Reshaping a minibinder against an MmcB-related protein

A tyrosine on a loop of the target, with several binder side chains gathered around it, is the landmark of this binding site. The target is an alphaproteobacterial protein related to the DNA repair protein MmcB, and the binder is a 70-residue minibinder with three helices. All the structures and effects described here are predictions from models, and none has been checked by experiment.

Target sequence: MAIVDLHAKNPTADGRQSERALLVRRGVQYLMKHMRNASISEMTLRNGRRADLICLTEKGEIWIIEIKSSIEDFRVDTKWPEYRDYCDRLFFATHAGVPLDIFPEDCGLLLADRYGAEVIRPAPEHRLPPARRKLLTLAFARNAAERLTSAELVLERLEAEGVTF

Starting binder sequence: MSPEALRAQERARELLRRARRIIAKAPGAEVGKLVLERLARELESGRTEVQFDLILDESQTFIDKIEANQ

That tyrosine is Tyr115. In the starting complex, the binder meets it with Ala26 and Ala29, from the loop before helix 2, and with Phe62, Lys65 and Ile66, from helix 3. Binder helix 2 lies along the target strands on either side of Tyr115, from Leu111 to Glu118, while helix 3 also rests against a target helix carrying Tyr30, Lys33 and His34. Each mutant is made from the parent sequence, meaning the best design so far, and is compared with it.

The R38N mutant, changed in helix 2, underperforms the starting design in silico by a wide margin. Binder Arg38 lies against target Glu118, forms a salt bridge with it, and hydrogen bonds to target His34. With asparagine there, the binder cannot be placed reliably on the target. The shorter, neutral side chain probably lacks both the reach and the charge to do the same job.

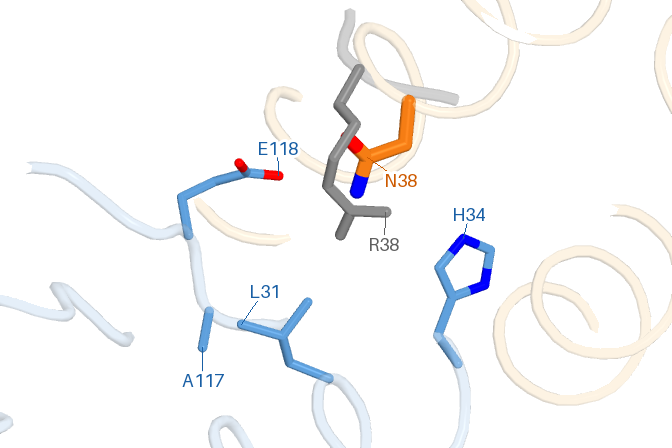
R38N overlaid on the parent's pose, with the old side chain in gray, the new one in orange, and target Leu31, His34, Ala117 and Glu118 in blue. Here and below, any dashes link polar atoms that lie close in one sampled model; only those that persist from model to model count as bonds in the text.

With K65E, in helix 3, predicted binding is stronger. Binder Lys65 simply rests against target Tyr30 and Tyr115. Glutamate stays against Tyr115, hydrogen bonds to Tyr30 and forms a salt bridge with target Arg26. Offering that arginine a negative partner appears to outweigh the loss of a salt bridge elsewhere, between binder Asp57 and target Lys33. K65E becomes part of the parent sequence.

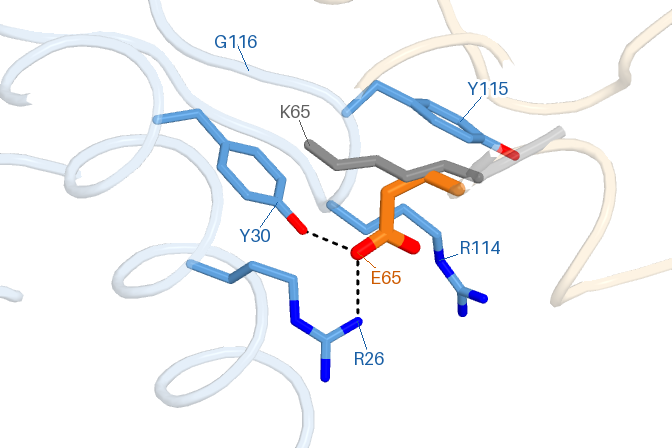
K65E beside target Arg26, Tyr30, Arg114 and Tyr115.

Combining V35M, R38V and L39M in helix 2 gives a mutant that is far inferior by the score. In the parent, Val35 sits on target Gly116, Ala117 and Glu118, Arg38 pairs with Glu118, and Leu39 only grazes target His34. The mutant yields no trustworthy complex. Losing the arginine is a plausible cause, given R38N, but either methionine could contribute.

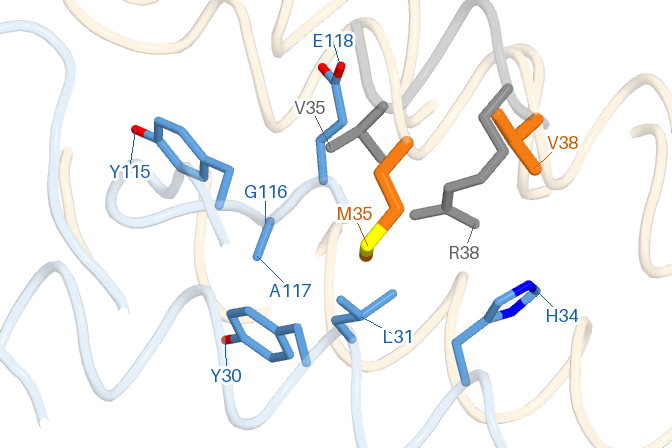
V35M and R38V near target His34, Gly116, Ala117 and Glu118.

G28H, in the loop before helix 2, makes predicted binding much weaker. Binder Gly28 has only glancing contact with target Asp113 and Tyr115, so lost contacts do not explain why the mutant has no dependable binding mode. Glycine can adopt backbone angles that other residues find costly, and this loop may need that freedom.

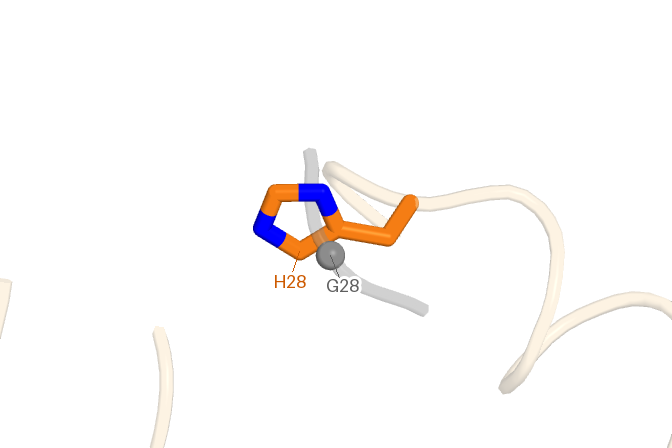
G28H overlaid on the parent's pose, with no target residue near enough to be drawn.

A mutant carrying E30R, L34V and L39R, all in helix 2, underperforms heavily in silico. The original side chains lie at the fringe of the interface, with Glu30 near target Asp113, Leu34 near Glu118 and Leu39 near His34. After the changes, the binder's position is uncertain. The added positive charge or valine's poorer fit to a helix might be responsible, but the effects cannot be separated.

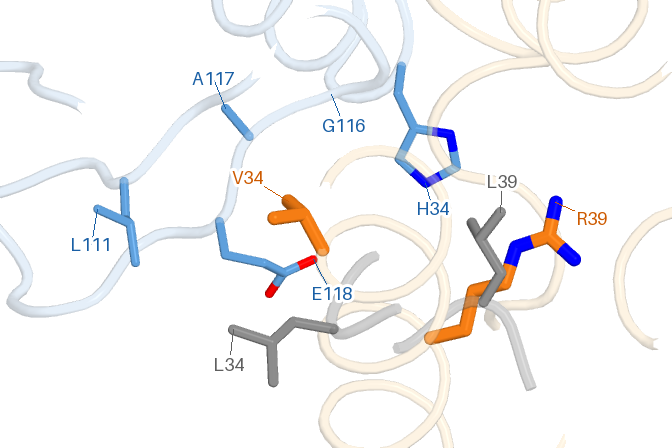
L39R and L34V overlaid on the parent's pose, near target His34, Leu111 and Glu118.

F62I, in helix 3, is far superior to the parent sequence by the score. Both phenylalanine and isoleucine lean on target Tyr115, so the contacts alone do not account for the gain. One reading is that the smaller, branched side chain fits more comfortably among the binder residues around the tyrosine while keeping the patch hydrophobic. F62I is carried forward alongside K65E.

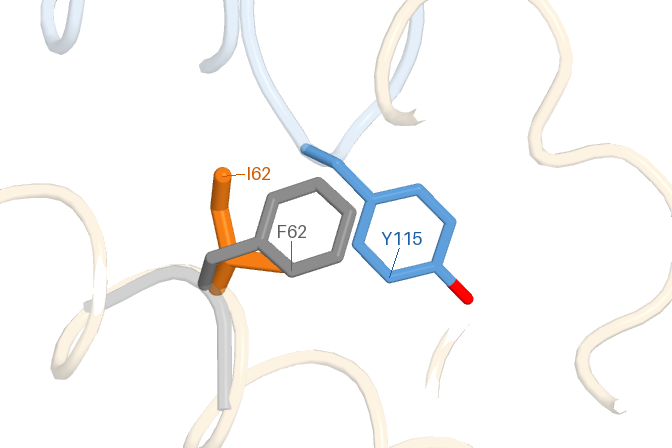
F62I next to target Tyr115.

When E58F is made in helix 3, predicted binding becomes much weaker. Binder Glu58 lies against target His34 and hydrogen bonds to it, whereas the phenylalanine rests on target Tyr30. The effects spread: binder Glu42 loses its own hydrogen bond to His34, and binder Leu34 and Arg38 lose their packing against target Glu118. Binder Ile23, Glu30 and Leu39 gain contacts with target Tyr115, Asp113 and His34, respectively. In this sequence, the ring seems to shift the interface without settling in well enough to repay the lost polar bonds.

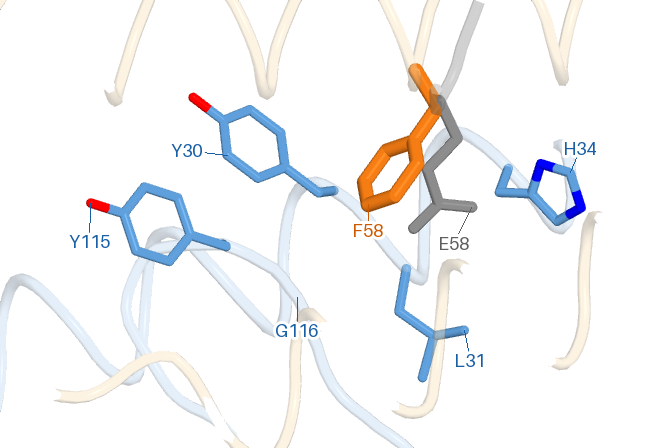
E58F among target Tyr30, Leu31, His34 and Gly116.

By the score, the loop change A29L is greatly inferior. Binder Ala29 fits against target Tyr115, but the larger leucine hardly reaches it. Just beyond, binder Val31 and Gly32 lose their backbone hydrogen bonds to target Asp113. The extra bulk probably displaces the loop and the start of helix 2, which would explain how a bigger side chain ends up making less contact.

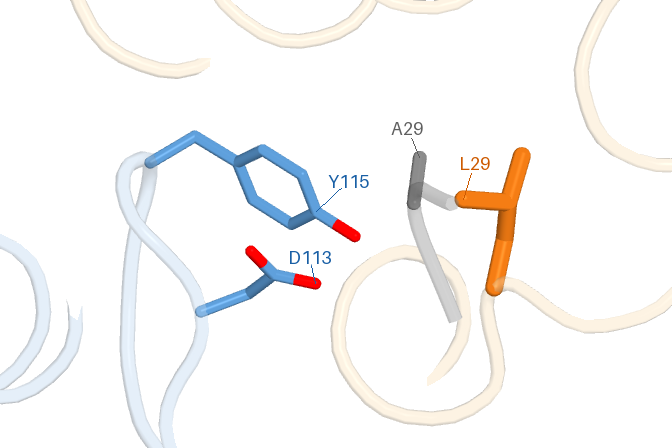
A29L near target Asp113 and Tyr115.

I66D, in helix 3, leaves predicted binding far weaker than the parent's. Binder Ile66 belongs to the hydrophobic group around target Tyr115, and the aspartate mutant finds no convincing place on the target. A carboxylate is costly to remove from water, so it is likely a poor substitute for a hydrocarbon against this ring.

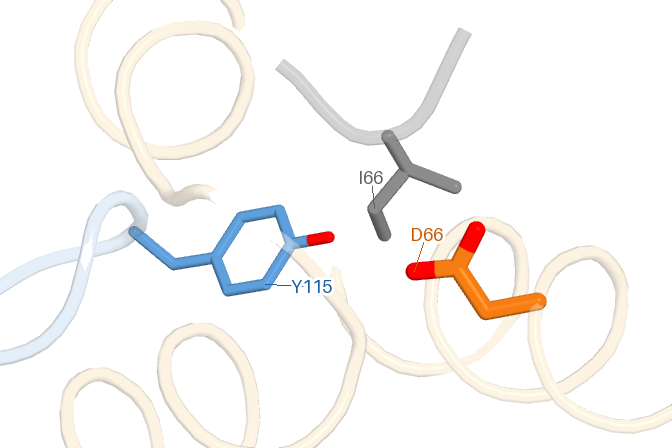
I66D overlaid on the parent's pose, beside target Tyr115.

Together, R11E, T61V and E65L underperform badly in silico. Position 11, in helix 1, makes no lasting contact with the target as either residue, and position 61 touches target Tyr30 as either threonine or valine. Leu65 keeps the contact with target Tyr115 but gives up the salt bridge to Arg26 and the hydrogen bond and packing with Tyr30. Binder Leu54 also loses a backbone hydrogen bond to target His34, and Asn69 its packing against target Arg114. Removing the glutamate is the likeliest cause and agrees with the K65E result, although this mutant does not isolate it.

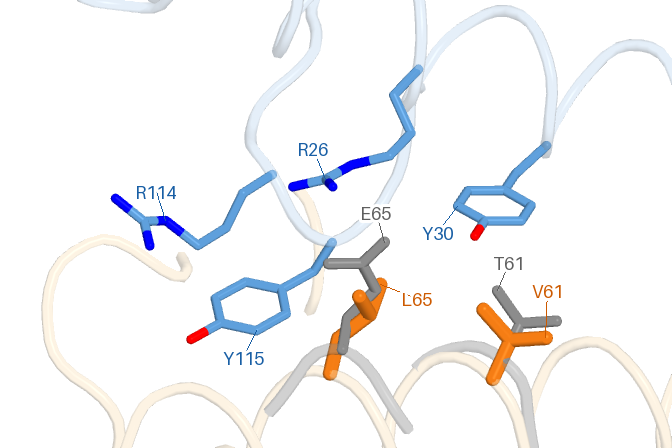
E65L and T61V with target Arg26, Tyr30, Arg114 and Tyr115.

The combination of G46A, L56A and I66P is also much inferior by the score. Neither binder Gly46, in a loop, nor Leu56, in helix 3, consistently touches the target, while Ile66 contacts target Tyr115. No reliable complex emerges for the mutant. Proline is a natural suspect, since it replaces that isoleucine and cannot donate the backbone hydrogen bond a helix needs, but the other changes may matter too.

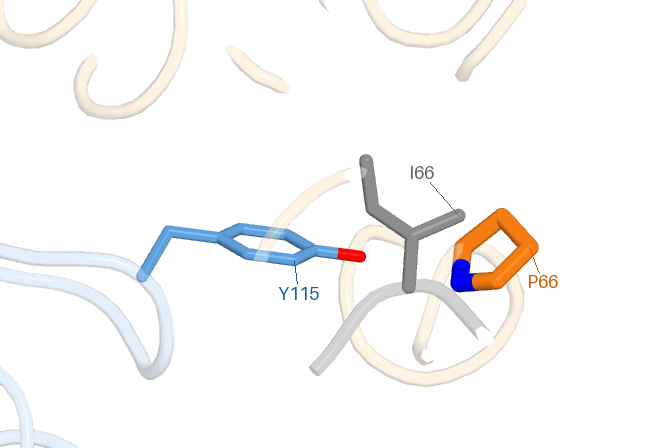
I66P beside target Tyr115.

Predicted binding is much weaker with R38L. In the current parent, Arg38 hydrogen bonds to the backbone of target Ala117 as well as lying against Glu118 and pairing with its charge. Leucine suits a helix and offers hydrophobic surface, yet it leaves the binder's placement unresolved, as asparagine does. The similar results for a polar and a nonpolar replacement suggest that this position relies on arginine's long reach and charged tip.

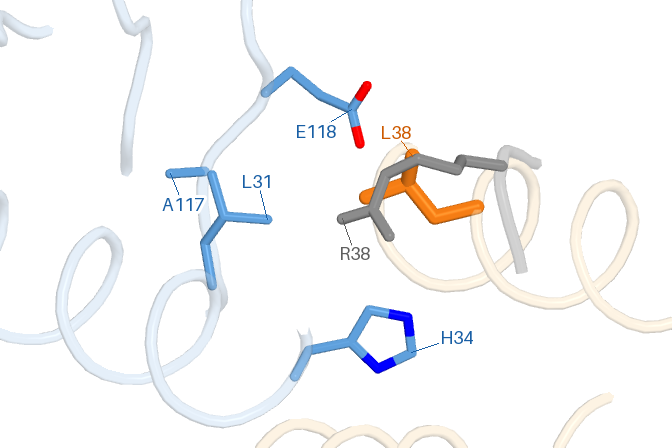
R38L overlaid on the parent's pose, near target Leu31, His34, Ala117 and Glu118.

The mutant with A26V, L56A and E58F outperforms the parent sequence in silico. In the binder's loop, Val26 presses against target Tyr115, which Ala26 only brushes in the current parent. Position 56 has no persistent target contact before or after. Phe58 gives up the glutamate's hydrogen bond to His34 but nestles among target Tyr30, Leu31, His34 and Gly116, and binder Leu39 also closes onto His34.

E58F alone is strongly unfavorable in this same parent, with its ring resting only on Tyr30. A26V, L56A or both may let the binder settle so that the ring sits deeper, although their roles cannot be told apart. The value of a side chain can therefore depend on changes elsewhere. All three changes join the parent sequence.

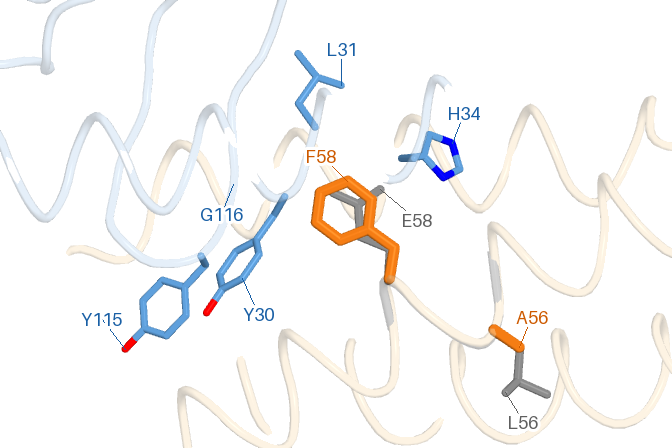
E58F and L56A, shown with target Tyr30, Leu31, His34 and Gly116.

G32L, near the start of helix 2, is far inferior to the new parent by the score. Binder Gly32 makes a backbone hydrogen bond to target Asp113, and with leucine there the model cannot settle on a bound arrangement. The backbone probably approaches the target too closely to leave room for a large side chain.

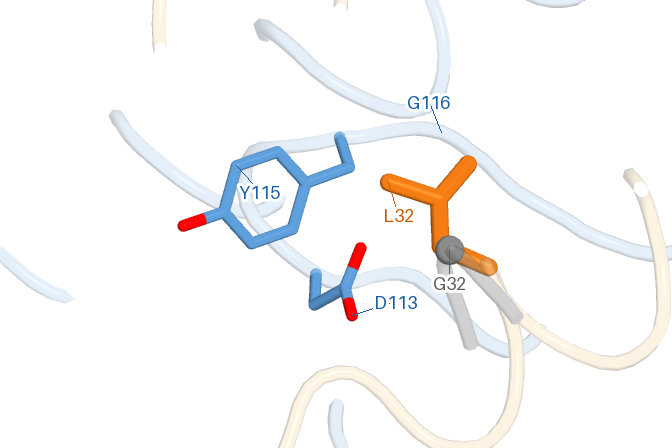
G32L overlaid on the parent's pose, near target Asp113, Tyr115 and Gly116.

With E30N, V31F and L39T in helix 2, the binder underperforms substantially in silico. Asn30 gains a backbone hydrogen bond to target Asp113. Phe31 keeps the valine's contacts with target Leu111, Ala112, Asp113 and Ala117 and extends to Gly116 and Glu118, while Thr39 trades packing against target His34 for a hydrogen bond. Binder Asp57 and Phe58 also pick up target Lys33. However, binder Val35 leaves Gly116 and Ala117 and meets His34, and binder Leu34 loses Glu118. The bulky ring may crowd its neighbors off the strand, though no single change can be blamed. New contacts do not necessarily add up to a better interface.

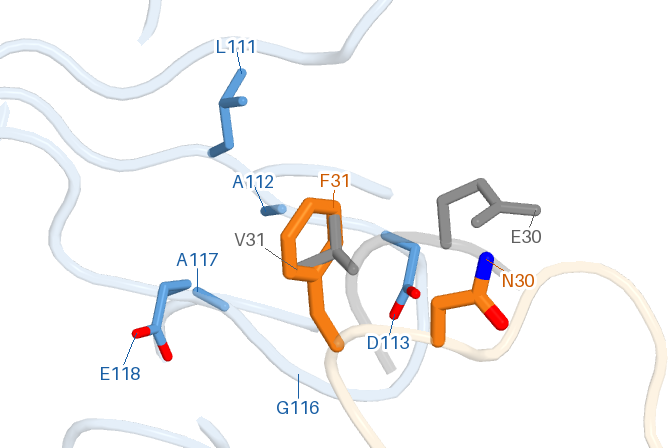
V31F and E30N with target Leu111, Ala112, Asp113, Gly116, Ala117 and Glu118.

F58Y leaves predicted binding essentially unchanged. Tyrosine keeps the phenylalanine's contacts with target Tyr30, Leu31, His34 and Gly116 and adds a hydrogen bond to the backbone of target Ala117. That bond may only just repay the cost of taking the hydroxyl out of water. The parent sequence keeps Phe58.

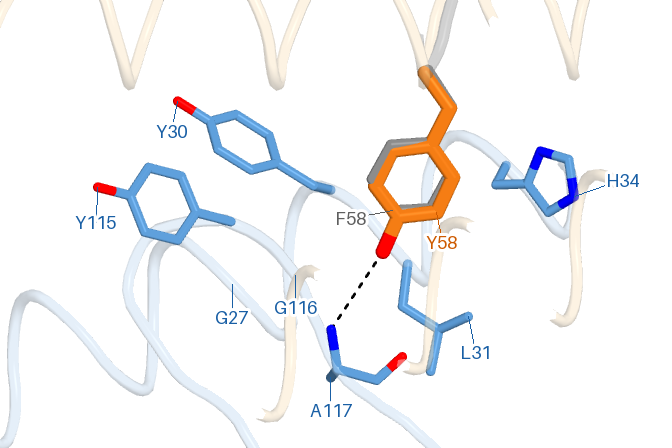
F58Y among target Tyr30, Leu31, His34, Gly116 and Ala117.

The best design overall carries A26V, L56A, E58F, F62I and K65E. It is far superior to the starting design by the score, and its interface is modelled with confidence.

Final binder sequence: MSPEALRAQERARELLRRARRIIAKVPGAEVGKLVLERLARELESGRTEVQFDLIADFSQTIIDEIEANQ

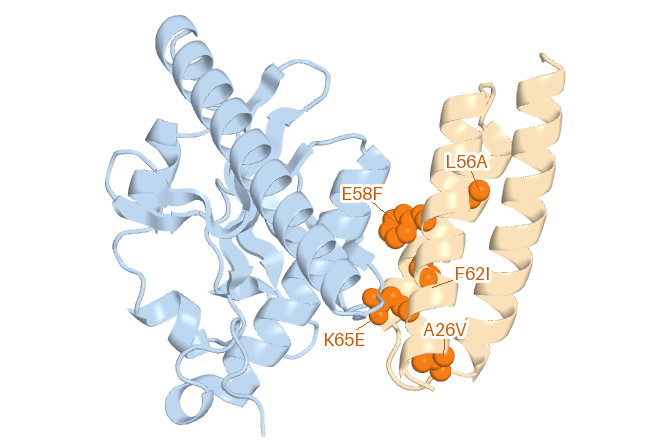
The whole final complex, with the target in pale blue, the binder in pale orange and the side chains that differ from the start as orange spheres.

The predictions favor a binder that surrounds target Tyr115 with compact hydrophobic side chains, here Val26, Ala29, Ile62 and Ile66. Along the target strands, they favor a close approach by helix 2, with binder Val31 and Val35 lying on the surface and the backbone at Val31 and Gly32 bonding to target Asp113. Complementary charges flank this patch: arginine at binder position 38 for target Glu118, and glutamate at 65 for target Arg26, with a hydrogen bond to Tyr30. At position 58, phenylalanine or tyrosine suits the space among target Tyr30, Leu31, His34 and Gly116, but a ring is favored here only in the company of Val26 and Ala56.

The predictions argue against bulky residues at binder positions 28, 29 and 32, shorter neutral replacements for Arg38, and aspartate at 66. Less certainly, because these changes come in combination with others, they also disfavor proline at 66, leucine at 65 and a large ring at 31.